An arginine on one helix of the target, an oxidoreductase from a Gammaproteobacteria bacterium, meets CDR1, CDR2 and the framework of the starting nanobody at once. All structures and outcomes described here are computed predictions, plausible but unverified by measurement.

Target sequence: MADQPRLRKPDTRTALAELLSQMRATFPLDAPDSRLCNLDCNGCSKKLLEFLEMQIEDWERRLGEGETPTFGDLEKLGRMARKIHRALVRNGVLSPDRNPEARS

Starting nanobody: DVQLVESGGGVVQPGGSLRLSCVASGYGFILFQMGWYRQAPGKEREKVAHIDIVGVIDYADSAKGRFTISRDESKNTVYLQMNSLRPEDTAAYYCRATSLSLKREYWGQGTLVTVSS

Modelled complex:
Amino acid sequence: MADQPRLRKPDTRTALAELLSQMRATFPLDAPDSRLCNLDCNGCSKKLLEFLEMQIEDWERRLGEGETPTFGDLEKLGRMARKIHRALVRNGVLSPDRNPEARS
Amino acid sequence: DVQLVESGGGVVQPGGSLRLSCVASGYGFILFQMGWYRQAPGKEREKVAHIDIVGVIDYADSAKGRFTISRDESKNTVYLQMNSLRPEDTAAYYCRATSLSLKREYWGQGTLVTVSS
């Protein structure tokens, strides 16, 4: 079966845009400080979310300007997102599961 | 091209444990959502566990509290730790990878898990 790639197959721009969308859907970028500090009074979760949002906004701007990210850019952003997710779960800001009530 | 190779299946007694591994080769393991599916004889393939690009996990009801999916980026490997196994967990277990950028899915060949006395 010869499934030749089309000229317009998905690219790194599409993949990065989808990753950014998933990050915005997952991380509580608009959470009030009182929620973030209640579980982690050193402010670590707030700083992680601020850093994450800056990365998202920077890439959204660069994509809008026509930049084509490399696969390395995608891998770096993905690793960062996973690292921050693990930290926010550890800090109690996020649940590890999409449906936490059914986890156990 | 992405290839997925499952291992860790076998025969265990009820109440036993197994750890399945799925080693991915090819581009960008980080860029894949990964999951475990199973198919018992005469039944349709069903999701057991899934972990997305960011790390958000989803379990089927039948797996909750007994199975744990995890990912090791340095080894390009996803695991399924299966505890408190029951005869109804007997199935072929398949690893699945889905790439957001390519809208493609990849399946391993499967590893057989048999839970019986």

With each chain numbered sequentially, that arginine is R82. It hydrogen-bonds to the backbone of binder I30 and I53 and forms a salt bridge with binder E73. Every mutation is made in the binder and compared with the parent, the best design so far.

## Trial 1: S101Y

S101Y is scored, and the predicted verdict is a large gain. In CDR3, serine only grazes target P10 and E18, whereas tyrosine packs against P10 and F71, probably covering nonpolar surface that serine leaves exposed. Target L19 also trades binder I53 for L100, and binder E73 loses its salt bridge to target R79. The mutation is carried forward.

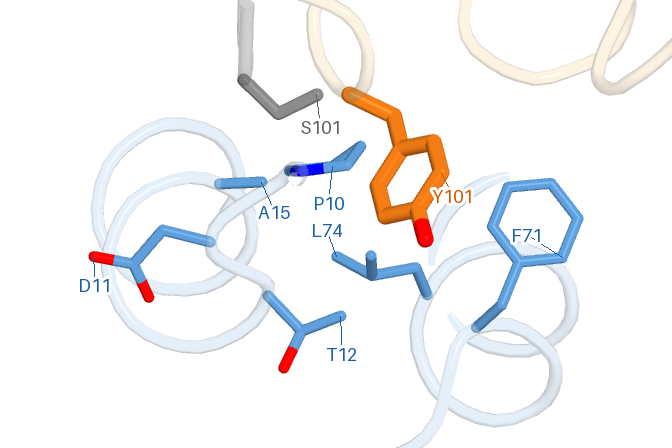
S101Y near target P10 and F71, with the old side chain gray, the new one orange and target residues blue. Each close-up shows one of several predicted models, with close polar atoms joined by dashes; a bond that most other predictions lack is treated as absent in the text.

## Trial 2: V56N

The binder bearing V56N is predicted to engage the target far less tightly than the parent does. This CDR2 valine rests against target H85 and R98. Asparagine yields no reliable pose, perhaps because its polar amide replaces that packing poorly.

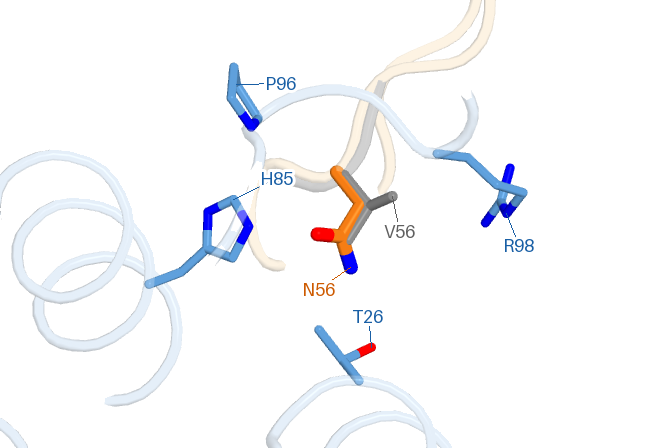
V56N laid onto the parent's pose, near target H85 and R98.

## Trial 3: V54S

Here V54S sharply lowers predicted binding. The CDR2 valine sits among target Q22, F27, A81 and H85. With serine the binder adopts a different pose, hydrogen-bonding to target H85 and R86, which apparently cannot repay the lost nonpolar packing.

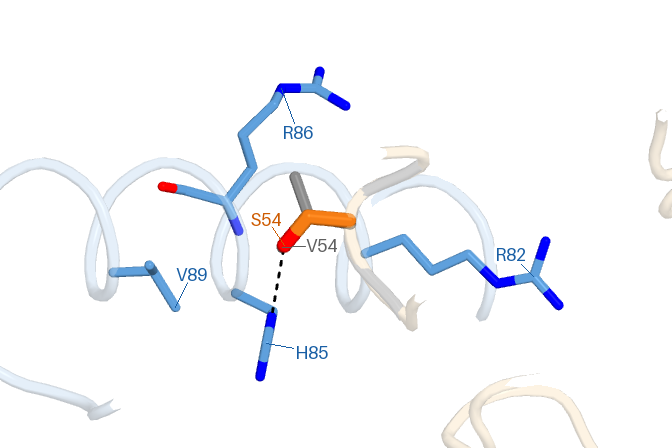
V54S near target H85 and R86, with the parent laid onto the new pose.

## Trial 4: L100E

L100E is likely a major setback. The CDR3 leucine lies against target A15, E18 and L19, and the variant cannot be placed with confidence. Glutamate would bring a negative charge beside E18, so repulsion may compound the loss of packing.

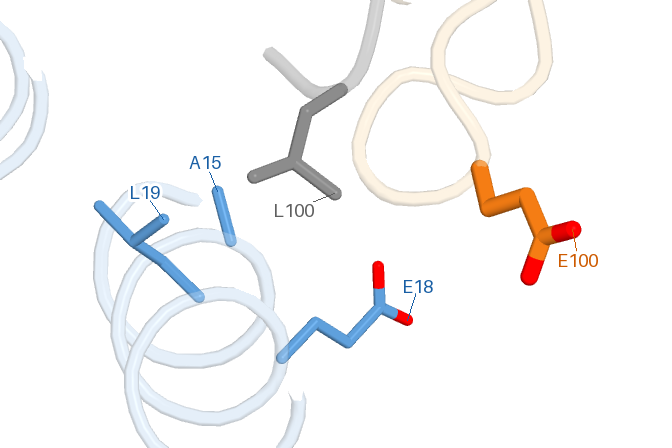
L100E laid onto the parent's pose, near target A15, E18 and L19.

## Trial 5: F32Q

In the computational screen, F32Q is predicted to weaken binding greatly. The CDR1 phenylalanine only brushes target R82, yet glutamine leaves no dependable pose. The contacts do not explain this, though the ring may support the loop's shape.

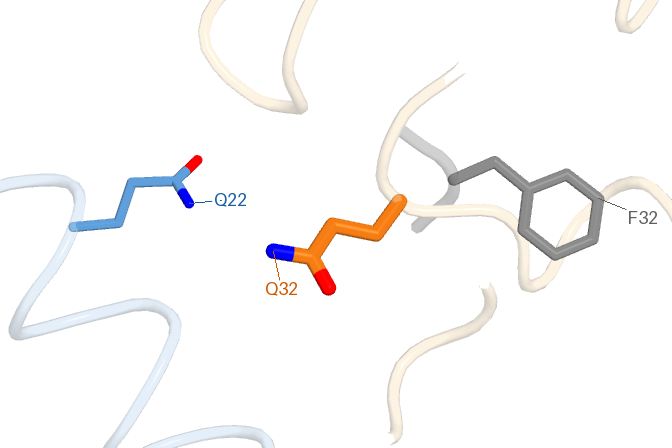
F32Q laid onto the parent's pose, near target Q22.

## Trial 6: L31M+G55L+L100N

Scored against the parent, L31M+G55L+L100N is judged far worse in predicted binding. In the parent, L31 contacts target F71 and L74, G55 skims target H85 and P96, and L100 covers target A15, E18 and L19. The variant has no trustworthy pose, and no single mutation can be blamed.

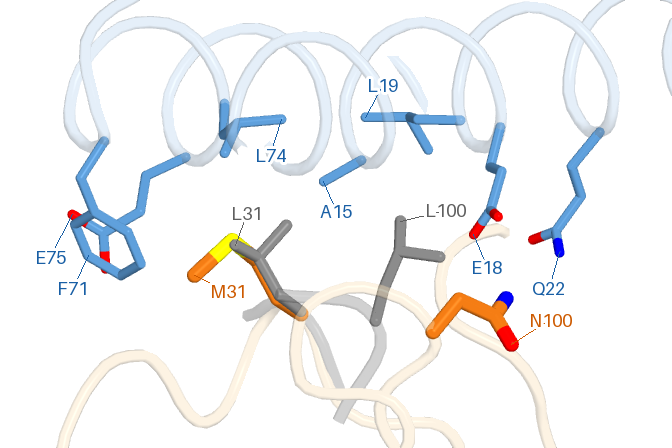
L100N and L31M laid onto the parent's pose, near target E18, L19, F71 and L74.

## Trial 7: L31I+I57V+Y101H

For L31I+I57V+Y101H, the computed verdict is a large loss. All three positions keep their partners, with I31 adding target E75 and V57 adding target D97. Binder L102 reaches target P10, while binder L100 loses target L19. These modest changes do not readily explain the result.

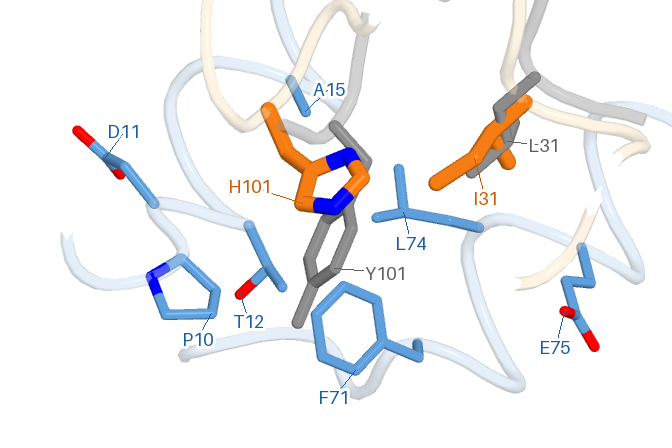
Y101H and L31I near target P10, F71, L74 and E75.

## Trial 8: G28A+I30R+F32L

The binder bearing G28A+I30R+F32L is expected to hold the target much less tightly than the parent does. In CDR1, A28 settles against target F71 and L32 has no steady contact. Binder R30 gains a salt bridge to target E75 but gives up isoleucine's packing against G78, R79 and R82, and approaches the like charge of R79. That trade may be costly, although it is not isolated.

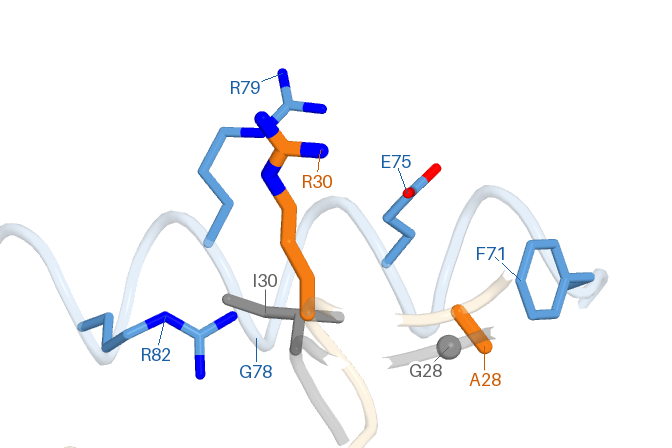
I30R and G28A near target F71, E75, R79 and R82.

## Trial 9: Y59T

Here Y59T keeps predicted binding about steady. The CDR2 tyrosine leans on target D97, and threonine hydrogen-bonds to it instead. One interaction seems to compensate for the other, and the parent retains Y59.

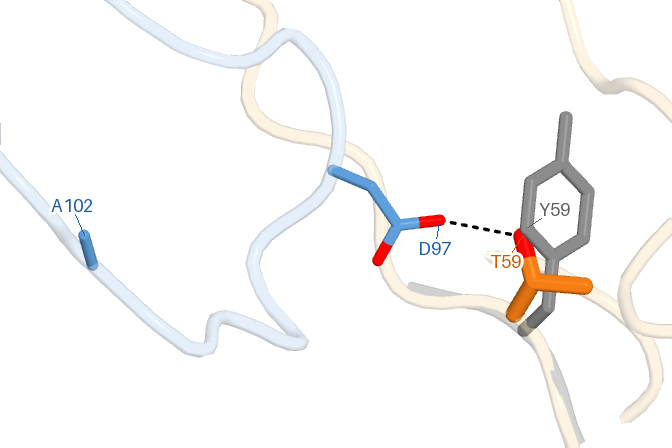
Y59T near target D97 and A102.

## Trial 10: G55T

G55T is likely a severe setback. Like glycine, threonine hardly touches the target. Binder I53 regains target L19, but binder V54 loses target Q22 and binder K103 loses its salt bridge to target E18. A branched residue may distort CDR2 where glycine fits easily.

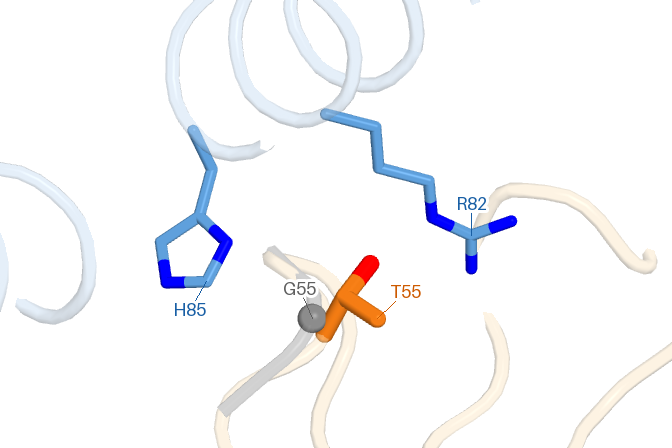
G55T near target R82 and H85.

## Trial 11: Y27E+G28E+K103R

In the screen, Y27E+G28E+K103R is predicted to weaken binding substantially. Binder R103 preserves lysine's salt bridge to target E18. In CDR1, position 27 loses its hold on target F71, which binder E28 now meets. Glutamate may be a poor substitute for a ring there, but the three effects cannot be separated.

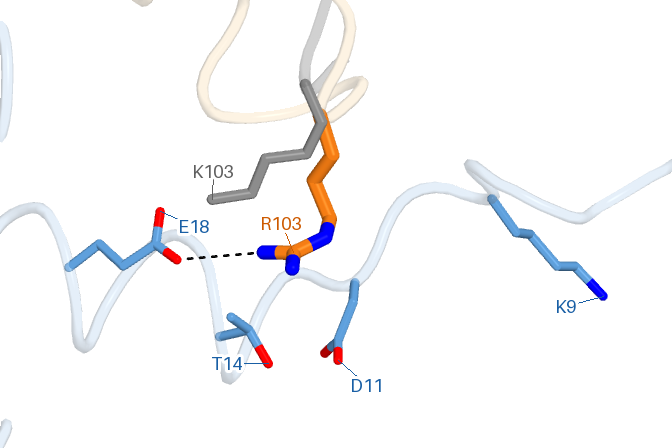
K103R near target D11, T14 and E18.

## Trial 12: Y101R

Compared with the parent, Y101R is judged far worse in modelled binding. Arginine still reaches target F71 but loses P10. A flexible, charged chain probably covers this nonpolar patch less well than tyrosine's broad ring.

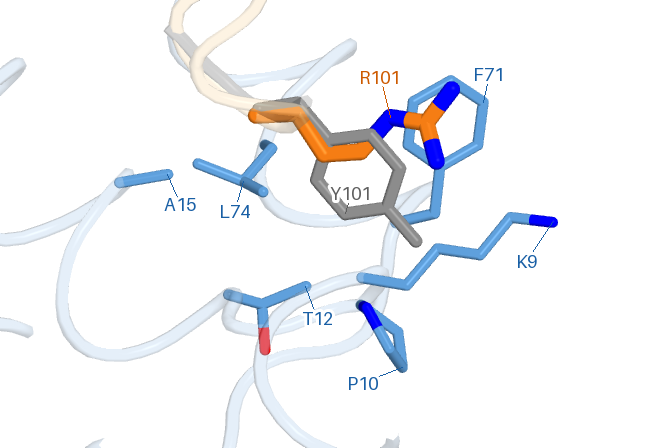
Y101R near target P10 and F71.

## Trial 13: I30H+V54D+L100R

I30H+V54D+L100R is scored, and the predicted verdict is a heavy loss. Polar or charged groups replace three aliphatic side chains that pack around target G78, F27 and L19, respectively. No reliable pose emerges, plausibly because several nonpolar contacts are disturbed together.

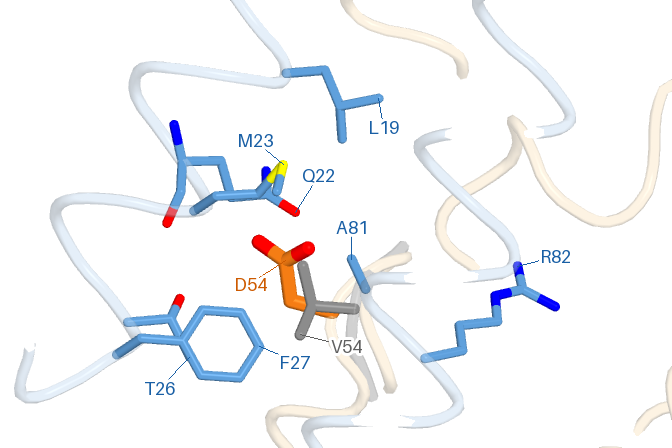
V54D laid onto the parent's pose, near target Q22, F27 and A81.

## Trial 14: Y101D

The binder bearing Y101D is predicted to engage far less tightly than the parent. Its pose is uncertain, but a short, charged aspartate seems unable to replace the ring against target P10 and F71.

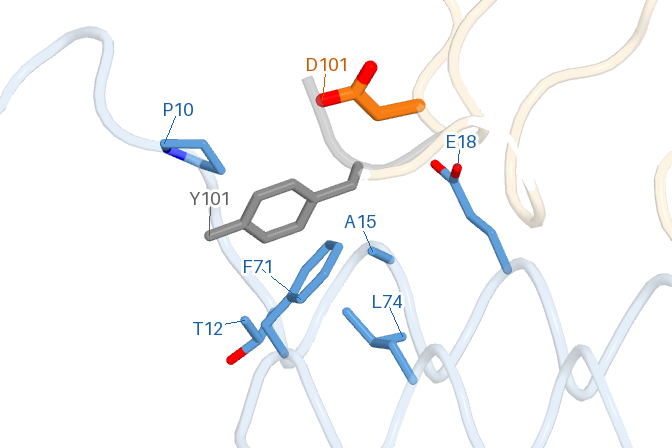
Y101D laid onto the parent's pose, near target P10, E18 and F71.

## Trial 15: V54F

Here V54F raises predicted binding. Phenylalanine keeps valine's partners, extends to target L19, M23 and T26, and adds a backbone hydrogen bond to H85. The larger side chain appears to fill this pocket between helices more completely. V54F joins S101Y in the parent.

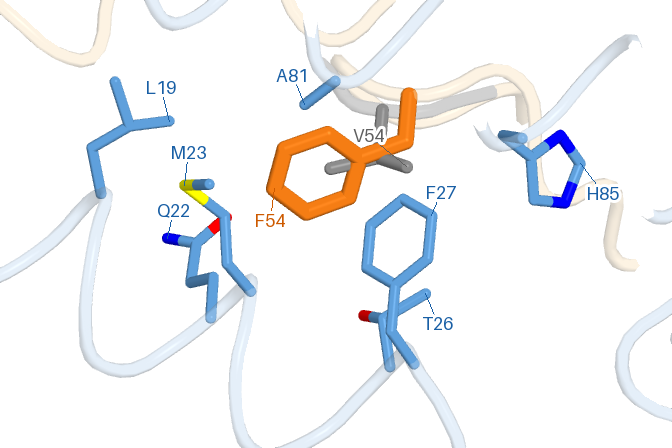
V54F among target L19, M23, T26, F27 and H85.

## Trial 16: F54Y

F54Y is likely a large setback. Only a hydroxyl is added, yet the binder can no longer be placed reliably. The pocket lined by target M23, F27 and A81 may lack either room or a hydrogen-bonding partner for it.

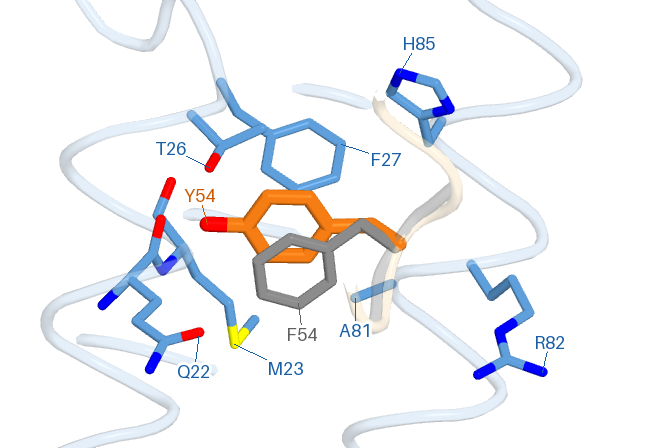
F54Y laid onto the parent's pose, near target M23, F27 and A81.

## Trial 17: F54I+I57F+L102T

In the screen, F54I+I57F+L102T is predicted to strengthen binding. Binder I54 retains most pocket contacts, losing target L19 and the hydrogen bond to H85. In CDR2, F57 keeps the backbone pairing with target P96 and R98 and adds packing against P96 and D97. Binder T102 grazes target P10, where leucine had no steady contact. The added loop packing may help, but credit cannot be divided, and all three mutations are carried forward.

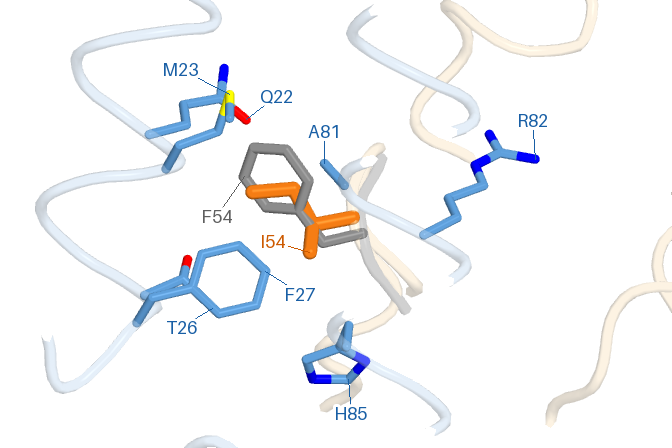
F54I among target Q22, M23, F27 and H85.

## Trial 18: L100E

Scored against the new parent, L100E is judged worse in predicted binding. Glutamate forfeits leucine's packing against target A15, E18 and L19 and sits near the negative charge of E18. A hydrogen bond gained between binder D52 and target Q22 apparently does not compensate.

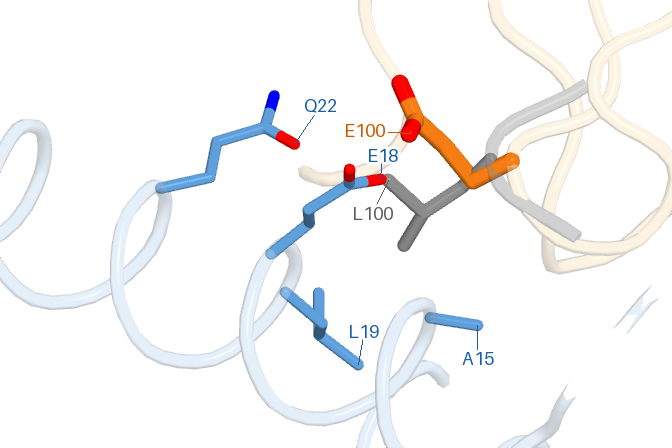
L100E near target A15, E18, L19 and Q22.

## Trial 19: I30R+I54T+T102W

For I30R+I54T+T102W, the computed verdict is a large loss. The pose shifts, and binder W102 takes the pocket that I54 held. Binder T54 moves to target L7 and K9, and binder R30 to target P10 and E18. Binder Y27 loses target F71, and binder L100 loses target A15 and E18. The pocket may favor tryptophan over polar threonine at the expense of the wider interface.

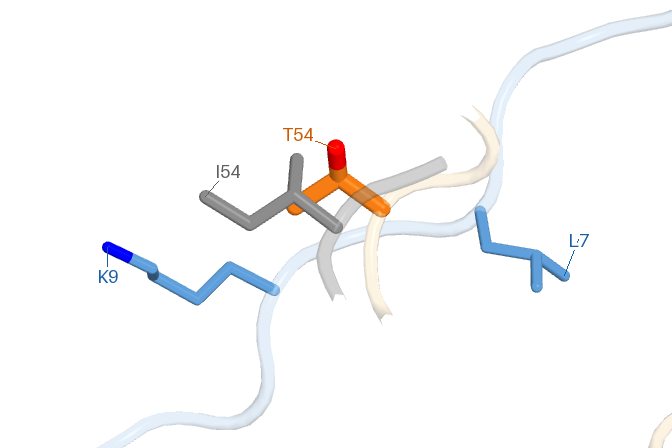
I54T near target L7 and K9, with the parent laid onto the new pose.

## The resulting design

The best design is that of trial 17. It carries V54I+I57F+S101Y+L102T relative to the start and is predicted to bind far better, with a confidently modelled interface.

Final sequence: DVQLVESGGGVVQPGGSLRLSCVASGYGFILFQMGWYRQAPGKEREKVAHIDIIGVFDYADSAKGRFTISRDESKNTVYLQMNSLRPEDTAAYYCRATSLYTKREYWGQGTLVTVSS

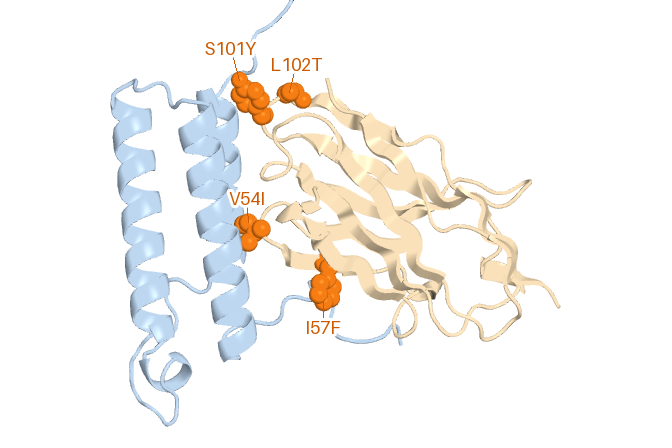
The final complex, with the target pale blue, the binder pale orange and side chains that differ from the start as orange spheres.

The predictions favor nonpolar packing at three main binder positions. Position 54 suits isoleucine or phenylalanine in the pocket around target M23, F27 and A81, position 101 suits tyrosine against target P10 and F71, and position 100 suits leucine beside target A15 and L19. Around these, the favored binder keeps Y27 and L31 on target F71, I30 beside target G78, V56 against target H85, and F57 along the target loop from P96 to R98. Backbone hydrogen bonds hold target R82, while binder D52, E73 and K103 pair with target R98, R82 and E18, respectively.

The predictions disfavor polar groups at binder position 54, even tyrosine's hydroxyl, as well as asparagine at 56 and charge at 100 or 101. They also caution against replacing binder F32 or G55, which appear to matter despite making little side-chain contact with the target.